A minibinder for a YafQ family toxin

The surface covered by the binder consisted of an exposed strand near the target's N terminus and the faces of two neighbouring helices, where nonpolar side chains lay among charged ones. The target was a YafQ family toxin of a type II toxin-antitoxin system from Campylobacterales. The binder, 89 residues long, met it mainly with one strand and one helix.

Target sequence: MLKLKIENSFKRDVKIAYKQGLKQDEIEPIIHKLLSQELLEPKYKDHKLQGDLKDFRECHIKPDLLLIYQVKQDSLHLVRIGSHSHLFK

Starting binder sequence: DNNNDRFDTLFTLTVRKDPEDPKRFTGTLRGDNGKSASATGVFKSKTEAVILFPTGEIVTVRAKTHAAAVKKMKISILFKLAGYLVAFQ

The two are predicted to dock like this:
């Protein structure tokens, strides 16, 4: 099981996502698999980012709610969460 | 303004069994921001645990095997206490 690192940007993002209707049972199962280093189901469209962000991964918690994360050493880093337009303006 | 809330936080979980009742356990989450919290619980069977959080929330985890139930219990404590400590719940 990985350690958990919550980046300050994620802390701000996820408060907004919860206010906009994100439910705990929508995110927690994904975090569970990531902490366990299990593969996400295909519907989450988990993949590496390109270019300058190539060390990060993205998955779709919901069709328009993206989780940006990174696994390094023994830690899962939660980096950002939000809509595509919010994250990639 | 709380300066600890402006920085990334790495969380480490420790789970200890009660030495006088091995079905009972305490999970303590410690952040490098100086915050910590604990949840307590009991295995009602090898595959089912009930966890009480400092918010008063009670969570039941269930799995097919004991090892999977322990893993679910640890991850549930880790993520819920992390959210509690960084105030994003």
């Amino acid at each position: 099981m990985l350690k958990l690192k919550i980046e300050n940007s994620f802390k701000r993002d996820v408060k907004i996502a919860y206010k906009q209707g994100l439910k705990q049972d929508e995110i927690e199962p994904i975090i569970h698999k990531l902490l366990s280093q299990e593969l996400l189901e295909p519907k989450y469209k988990d993949h590496k980012l390109q270019g300058d962000l190539k060390d990060f991964r993205e998955c779709h918690i919901k069709p328009d709610l993206l989780l940006i994360y990174q696994v390094k050493q023994d830690s899962l880093h939660l980096v950002r969460i939000g809509s595509h337009s919010h994250l990639f303006k | 303004d709380n300066n600890n809330d402006r920085f990334d936080t790495l969380f480490t979980l420790t789970v200890r069994k009660d030495p006088e009742d091995p079905k009972r356990f305490t999970g303590t989450l410690r952040g490098d921001n100086g915050k910590s919290a604990s949840a307590t619980g009991v295995f009602k069977s090898k595959t089912e645990a009930v966890i009480l959080f400092p918010t008063g929330e009670i969570v039941t985890v269930r799995a097919k095997t004991h090892a999977a139930a322990v893993k679910k219990m640890k991850i549930s404590i880790l993520f819920k206490l992390a959210g509690y400590l960084v105030a994003f719940q």

All structures and outcomes were computed rather than measured, each effect reflecting how a predicted interface scored. Each round mutated the working design, the best variant so far, and was judged against it.

Round 1 changed T to H at position 9, and predicted binding was much weaker. T9, in the binder's first strand, had formed a backbone hydrogen bond with target I6. The variant could not be placed reliably on the target, so its contacts offered no explanation.

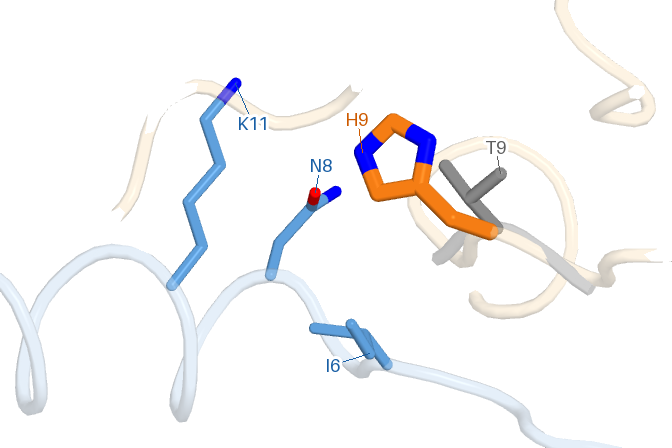
T to H at position 9, with the old side chain in gray, the new one in orange and target I6, N8 and K11 in blue. In every panel, a dashed line is a polar contact in that particular model; the description keeps to bonds found in a majority of the models.

Round 2, T to S at position 9, was inferior by the score. Again no dependable binding arrangement emerged. Serine keeps threonine's hydroxyl but lacks its methyl group, which suggested that branching at the beta carbon, a shape that favors strands, mattered here.

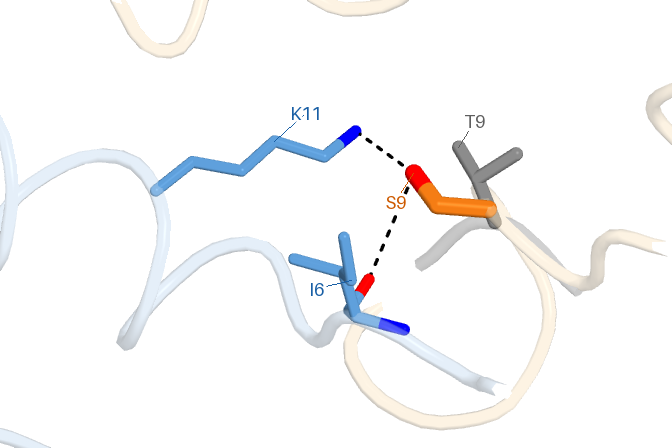
T to S at position 9, beside target I6 and K11.

In round 3, L to D at position 10 greatly weakened predicted binding. The strand leucine had rested against target K5, whereas the variant's placement was uncertain. Although aspartate could in principle pair with lysine, the nonpolar stem of that lysine may have been the more useful partner.

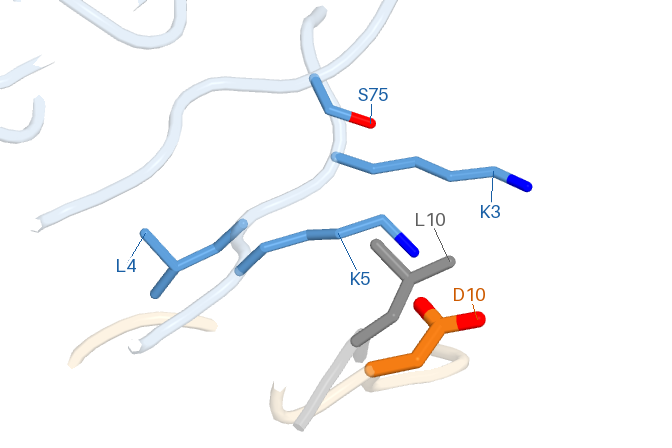
L to D at position 10, with target K3, L4 and K5.

In round 4, G to L at position 83 strengthened predicted binding. The glycine, in the binder's helix, had made no lasting contact, while leucine reached target V14 and Y18. Elsewhere, binder F7 took over from D8 in hydrogen bonding to target N8. Leucine probably filled a nonpolar gap, and it also favors a helix more than glycine does. The mutation entered the working design.

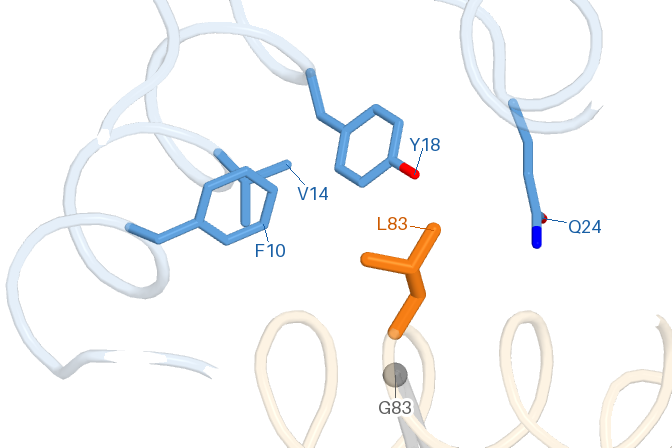
G to L at position 83, with target F10, V14, Y18 and Q24.

Round 5 tried T to F at position 9, which was far inferior by the score. The backbone bond to target I6 survived, but neighbouring binder D8 lost contact with target E7. The ring may have disturbed the lie of the strand, though so small a change hardly explained the penalty.

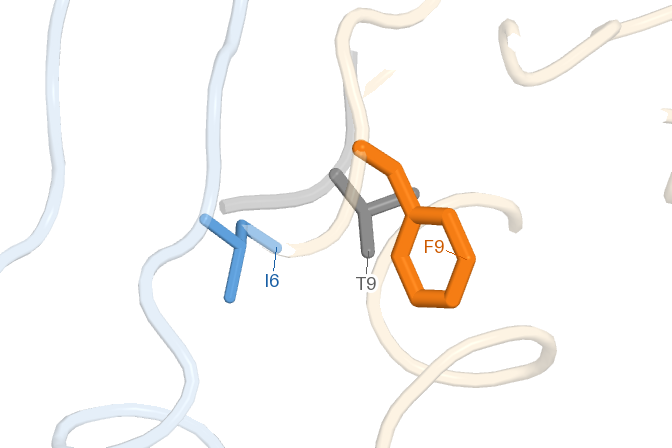
T to F at position 9, next to target I6.

Round 6 combined F to N at position 11 with F to Y at position 79, and predicted binding was weaker. Binder F11 had bonded to the backbone of target L4 and packed against I6, but asparagine only grazed that strand. The tyrosine gave up target I27 and added H32 and L35. The binder shifted, losing its backbone bonds to target I6 and N8. Loosened strand pairing was a plausible cause, but neither mutation was tested alone.

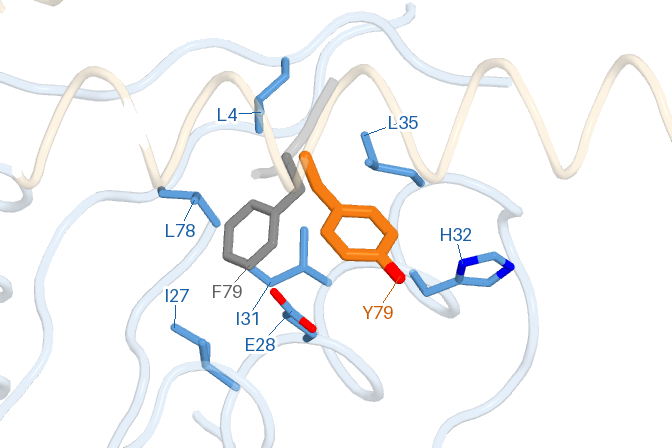
F to Y at position 79, with target I27, E28, I31, H32 and L35.

With T in place of F at position 79, round 7 was far superior by the score. Threonine kept contact with target E28 and I31 while leaving I27, and binder I75 and L83 gained contacts with target S36 and I31, respectively. A compact side chain probably let the helix settle where the ring had crowded it. The working design now carried T79 and L83.

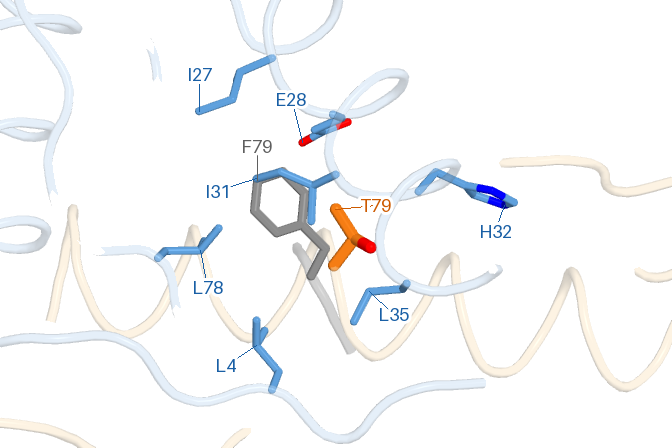
F to T at position 79, with target I27, E28 and I31.

Round 8 paired D to R at position 8 with I to Y at position 75, giving much weaker predicted binding. The arginine hydrogen bonded to target H77 but brought positive charge close to target K5 and K72. The tyrosine kept isoleucine's partners and added a backbone hydrogen bond to target H32. Charge repulsion may have outweighed the new bonds, although the ring's bulk could also have contributed.

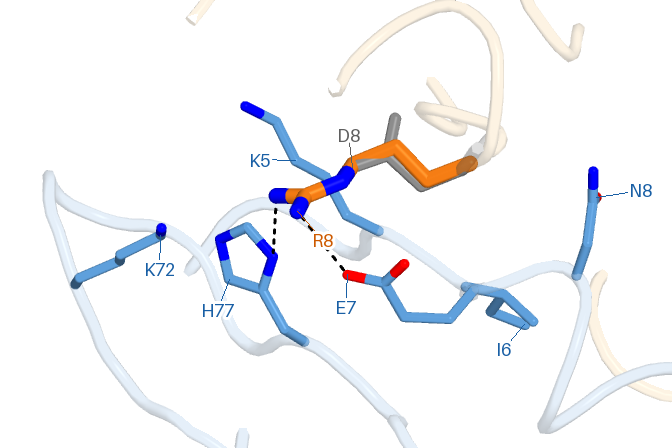
D to R at position 8, among target K5, E7, K72 and H77.

Round 9, T to W at position 9 with A to Y at position 87, proved far inferior by the score. Tryptophan kept the backbone bond to target I6 but replaced a hydrogen bond to target K11, which T9 made in the working design, with packing. Binder F7 lost its backbone bond to target N8. Tyrosine, like alanine, lay against target Y18. The losses pointed to the strand, without separating the two mutations.

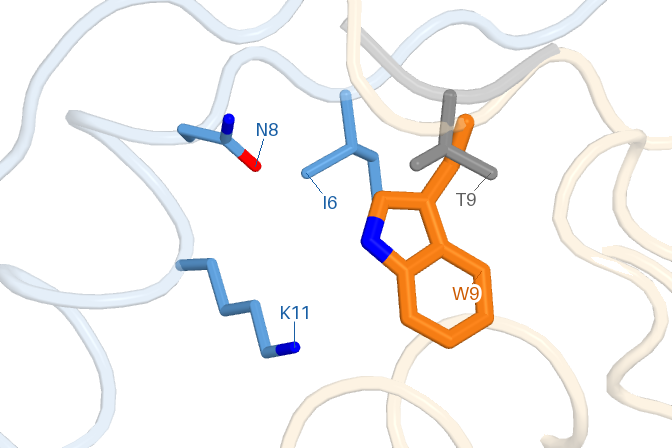
T to W at position 9, with target I6, N8 and K11.

In round 10, I to Q at position 75 and F to I at position 88 together weakened predicted binding. Glutamine made hydrogen bonds to target H32 and S36 but no longer touched L35, and the new isoleucine lost phenylalanine's contact with target Y18. The polar bonds apparently did not repay the nonpolar packing lost across the two sites.

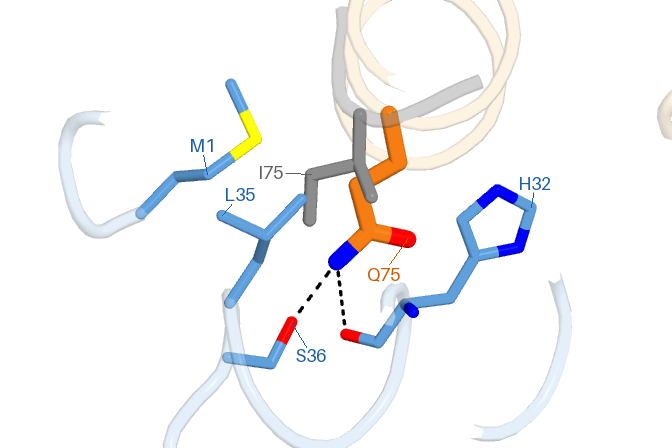
I to Q at position 75, with target M1, H32, L35 and S36.

Round 11 changed F to R at position 7 and left the score essentially level. This loop residue had formed a backbone bond with target N8, which arginine merely brushed. Neither that bond nor the ring seemed essential, and the working design kept F7.

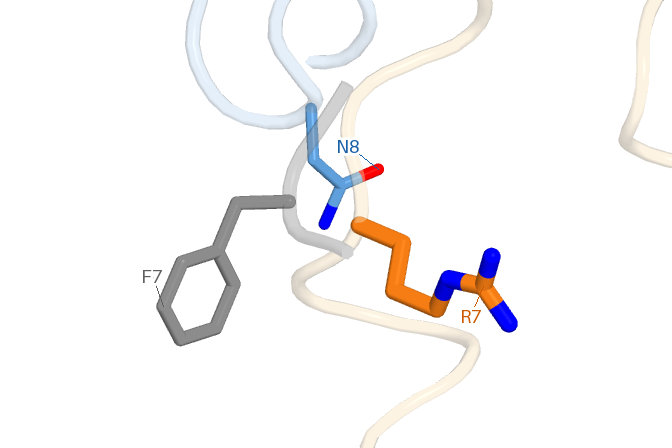
F to R at position 7, near target N8.

Round 12, L to K at position 10, was inferior by the score. Lysine still lay against target K5 but placed its charge near target K3, a likely source of repulsion. Since aspartate had also fared poorly, an uncharged side chain appeared to suit this spot better than either charge.

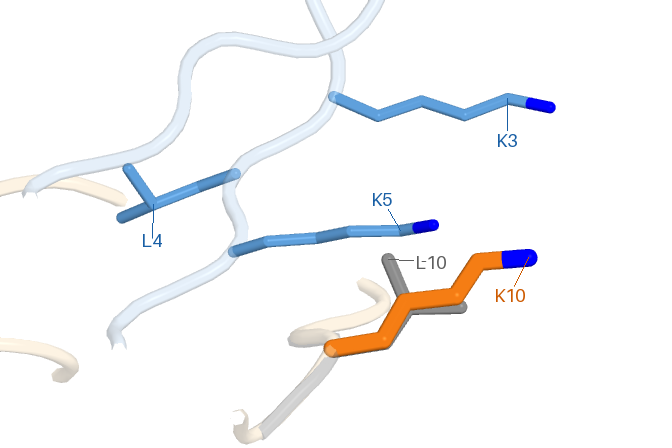
L to K at position 10, with target K3, L4 and K5.

Round 13 joined L to S at position 78 with A to T at position 82, and predicted binding became much weaker. The leucine had spanned target M1, L4 and L35, of which serine reached only M1. Threonine packed against target L4 and I6, which alanine had scarcely touched. Loss of the leucine's nonpolar bridge was a likely cost, though crowding by threonine could not be excluded.

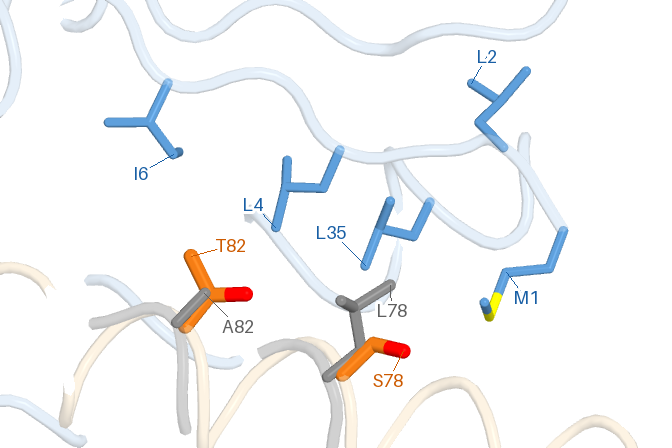
L to S at position 78 and A to T at position 82, with target M1, L4, I6 and L35.

In round 14, A to W at position 87 gave weaker predicted binding. Alanine, near the end of the binder's helix, had touched only target Y18, while tryptophan also reached V14, L22 and Q24. The added contacts did not account for the decline.

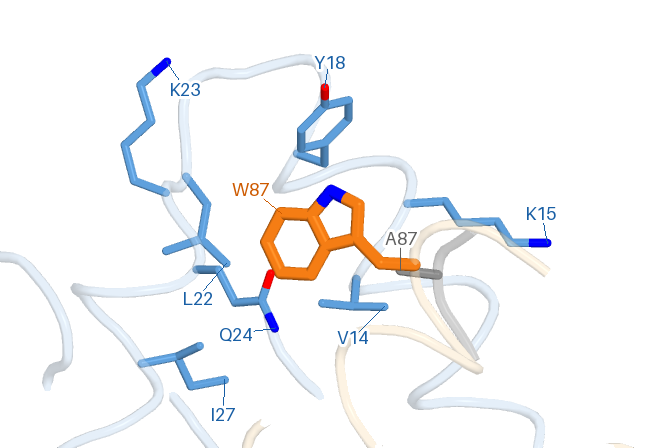
A to W at position 87, with target V14, Y18, L22 and Q24.

After A to I at position 87 in round 15, predicted binding was about the same. Isoleucine touched target V14 and Q24 as well as Y18. There seemed to be room for a moderate nonpolar side chain but no reward for it, and alanine stayed.

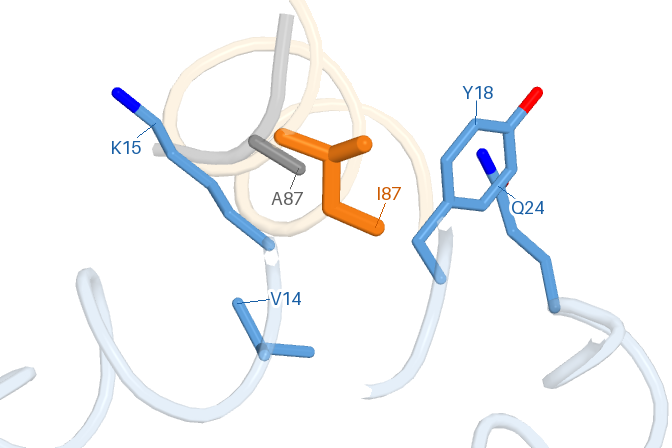
A to I at position 87, with target V14, Y18 and Q24.

Round 16 tested A to Q at position 87, which was inferior by the score. Glutamine kept the contact with target Y18 and added a hydrogen bond to Q24. That bond may not have offset the cost of drawing an amide out of water.

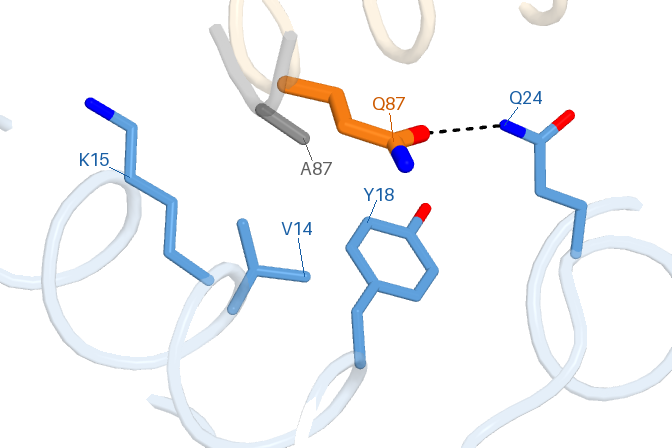
A to Q at position 87, near target Y18 and Q24.

In round 17, T to Y at position 9 made predicted binding much weaker. Tyrosine preserved the hydrogen bonds to target I6 and K11, and binder R6 gained a salt bridge with target E7, but binder D8 came away from target K5 and E7. As with phenylalanine and tryptophan, a ring here seemed to unsettle the neighbouring residues.

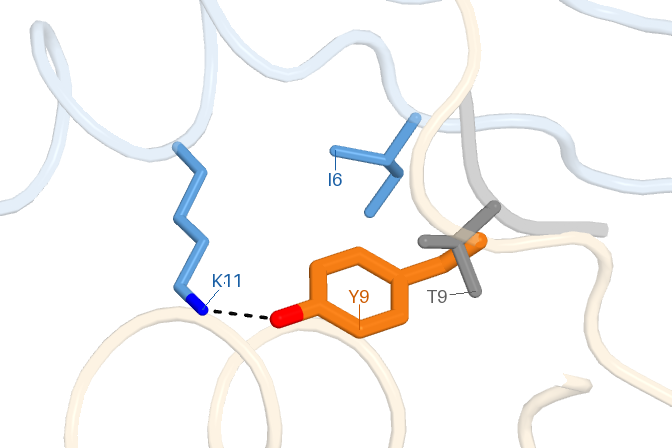
T to Y at position 9, beside target I6 and K11.

Round 18, V to L at position 86, came out far inferior by the score. Valine had touched target I6 and K11, whereas leucine kept only I6. Binder L83 exchanged target I31 for I27 and E28, and binder F7 lost its bond to target N8. The longer side chain probably nudged the helix out of a close fit.

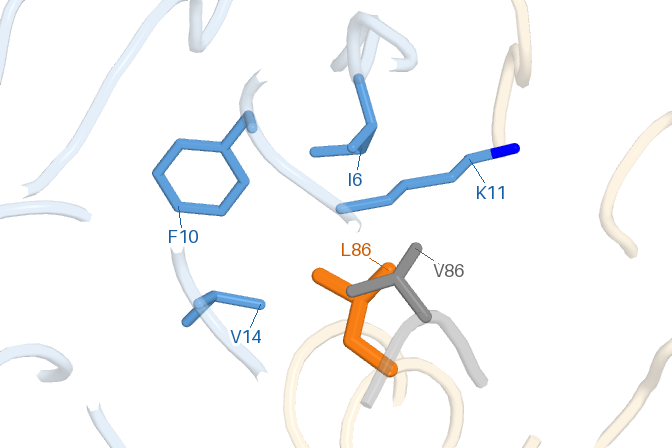
V to L at position 86, with target I6, F10, K11 and V14.

Round 19 combined S to T at position 76 with T to I at position 79, and predicted binding was stronger. Isoleucine kept target E28 and I31 and added H32 and L35, while position 76 went from grazing target H32 to having no consistent partner. Wider nonpolar coverage without a ring was a plausible reason, but the two mutations were not separated. Both were kept.

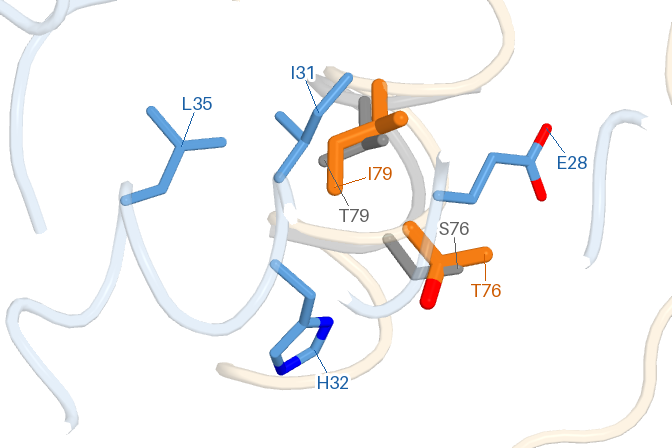
S to T at position 76 and T to I at position 79, with target E28, I31, H32 and L35.

This variant was the best overall, far superior to the start by the score, with a confidently predicted interface. Its net mutations were S to T at position 76, F to I at position 79 and G to L at position 83, where the leucine now lay against target F10.

Final binder sequence: DNNNDRFDTLFTLTVRKDPEDPKRFTGTLRGDNGKSASATGVFKSKTEAVILFPTGEIVTVRAKTHAAAVKKMKITILIKLALYLVAFQ

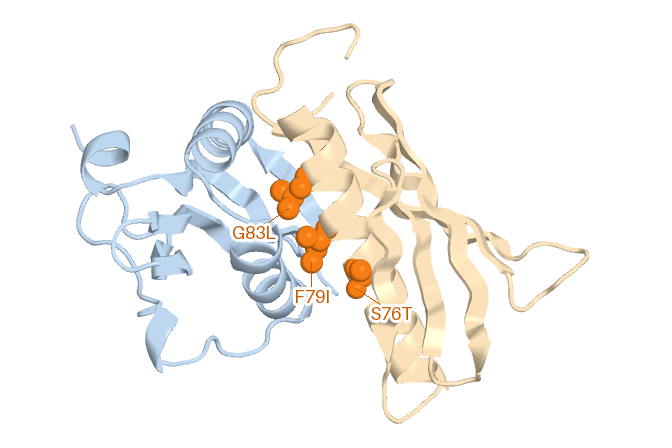
The final complex, with the target in pale blue, the binder in pale orange and side chains that differ from the start as orange spheres.

The predictions favored a binder that paired its backbone with target L4, I6 and N8 and laid a closely fitted nonpolar helix alongside. On the binder's strand, they preferred small, branched threonine at position 9 to serine or any ring tried, and leucine at position 10 to either charge. On its helix, they preferred a compact, beta-branched residue at 79, leucine over glycine at 83 and valine over leucine at 86, while alanine sufficed at 87. Paired mutations gave less certain support for keeping binder D8, F11, I75, L78 and F88. The features to avoid were positive charge near target K3 and K5, aromatic bulk at binder positions 9, 79 and 87, and polar groups in place of nonpolar packing. Extra contacts or hydrogen bonds alone did not ensure stronger predicted binding.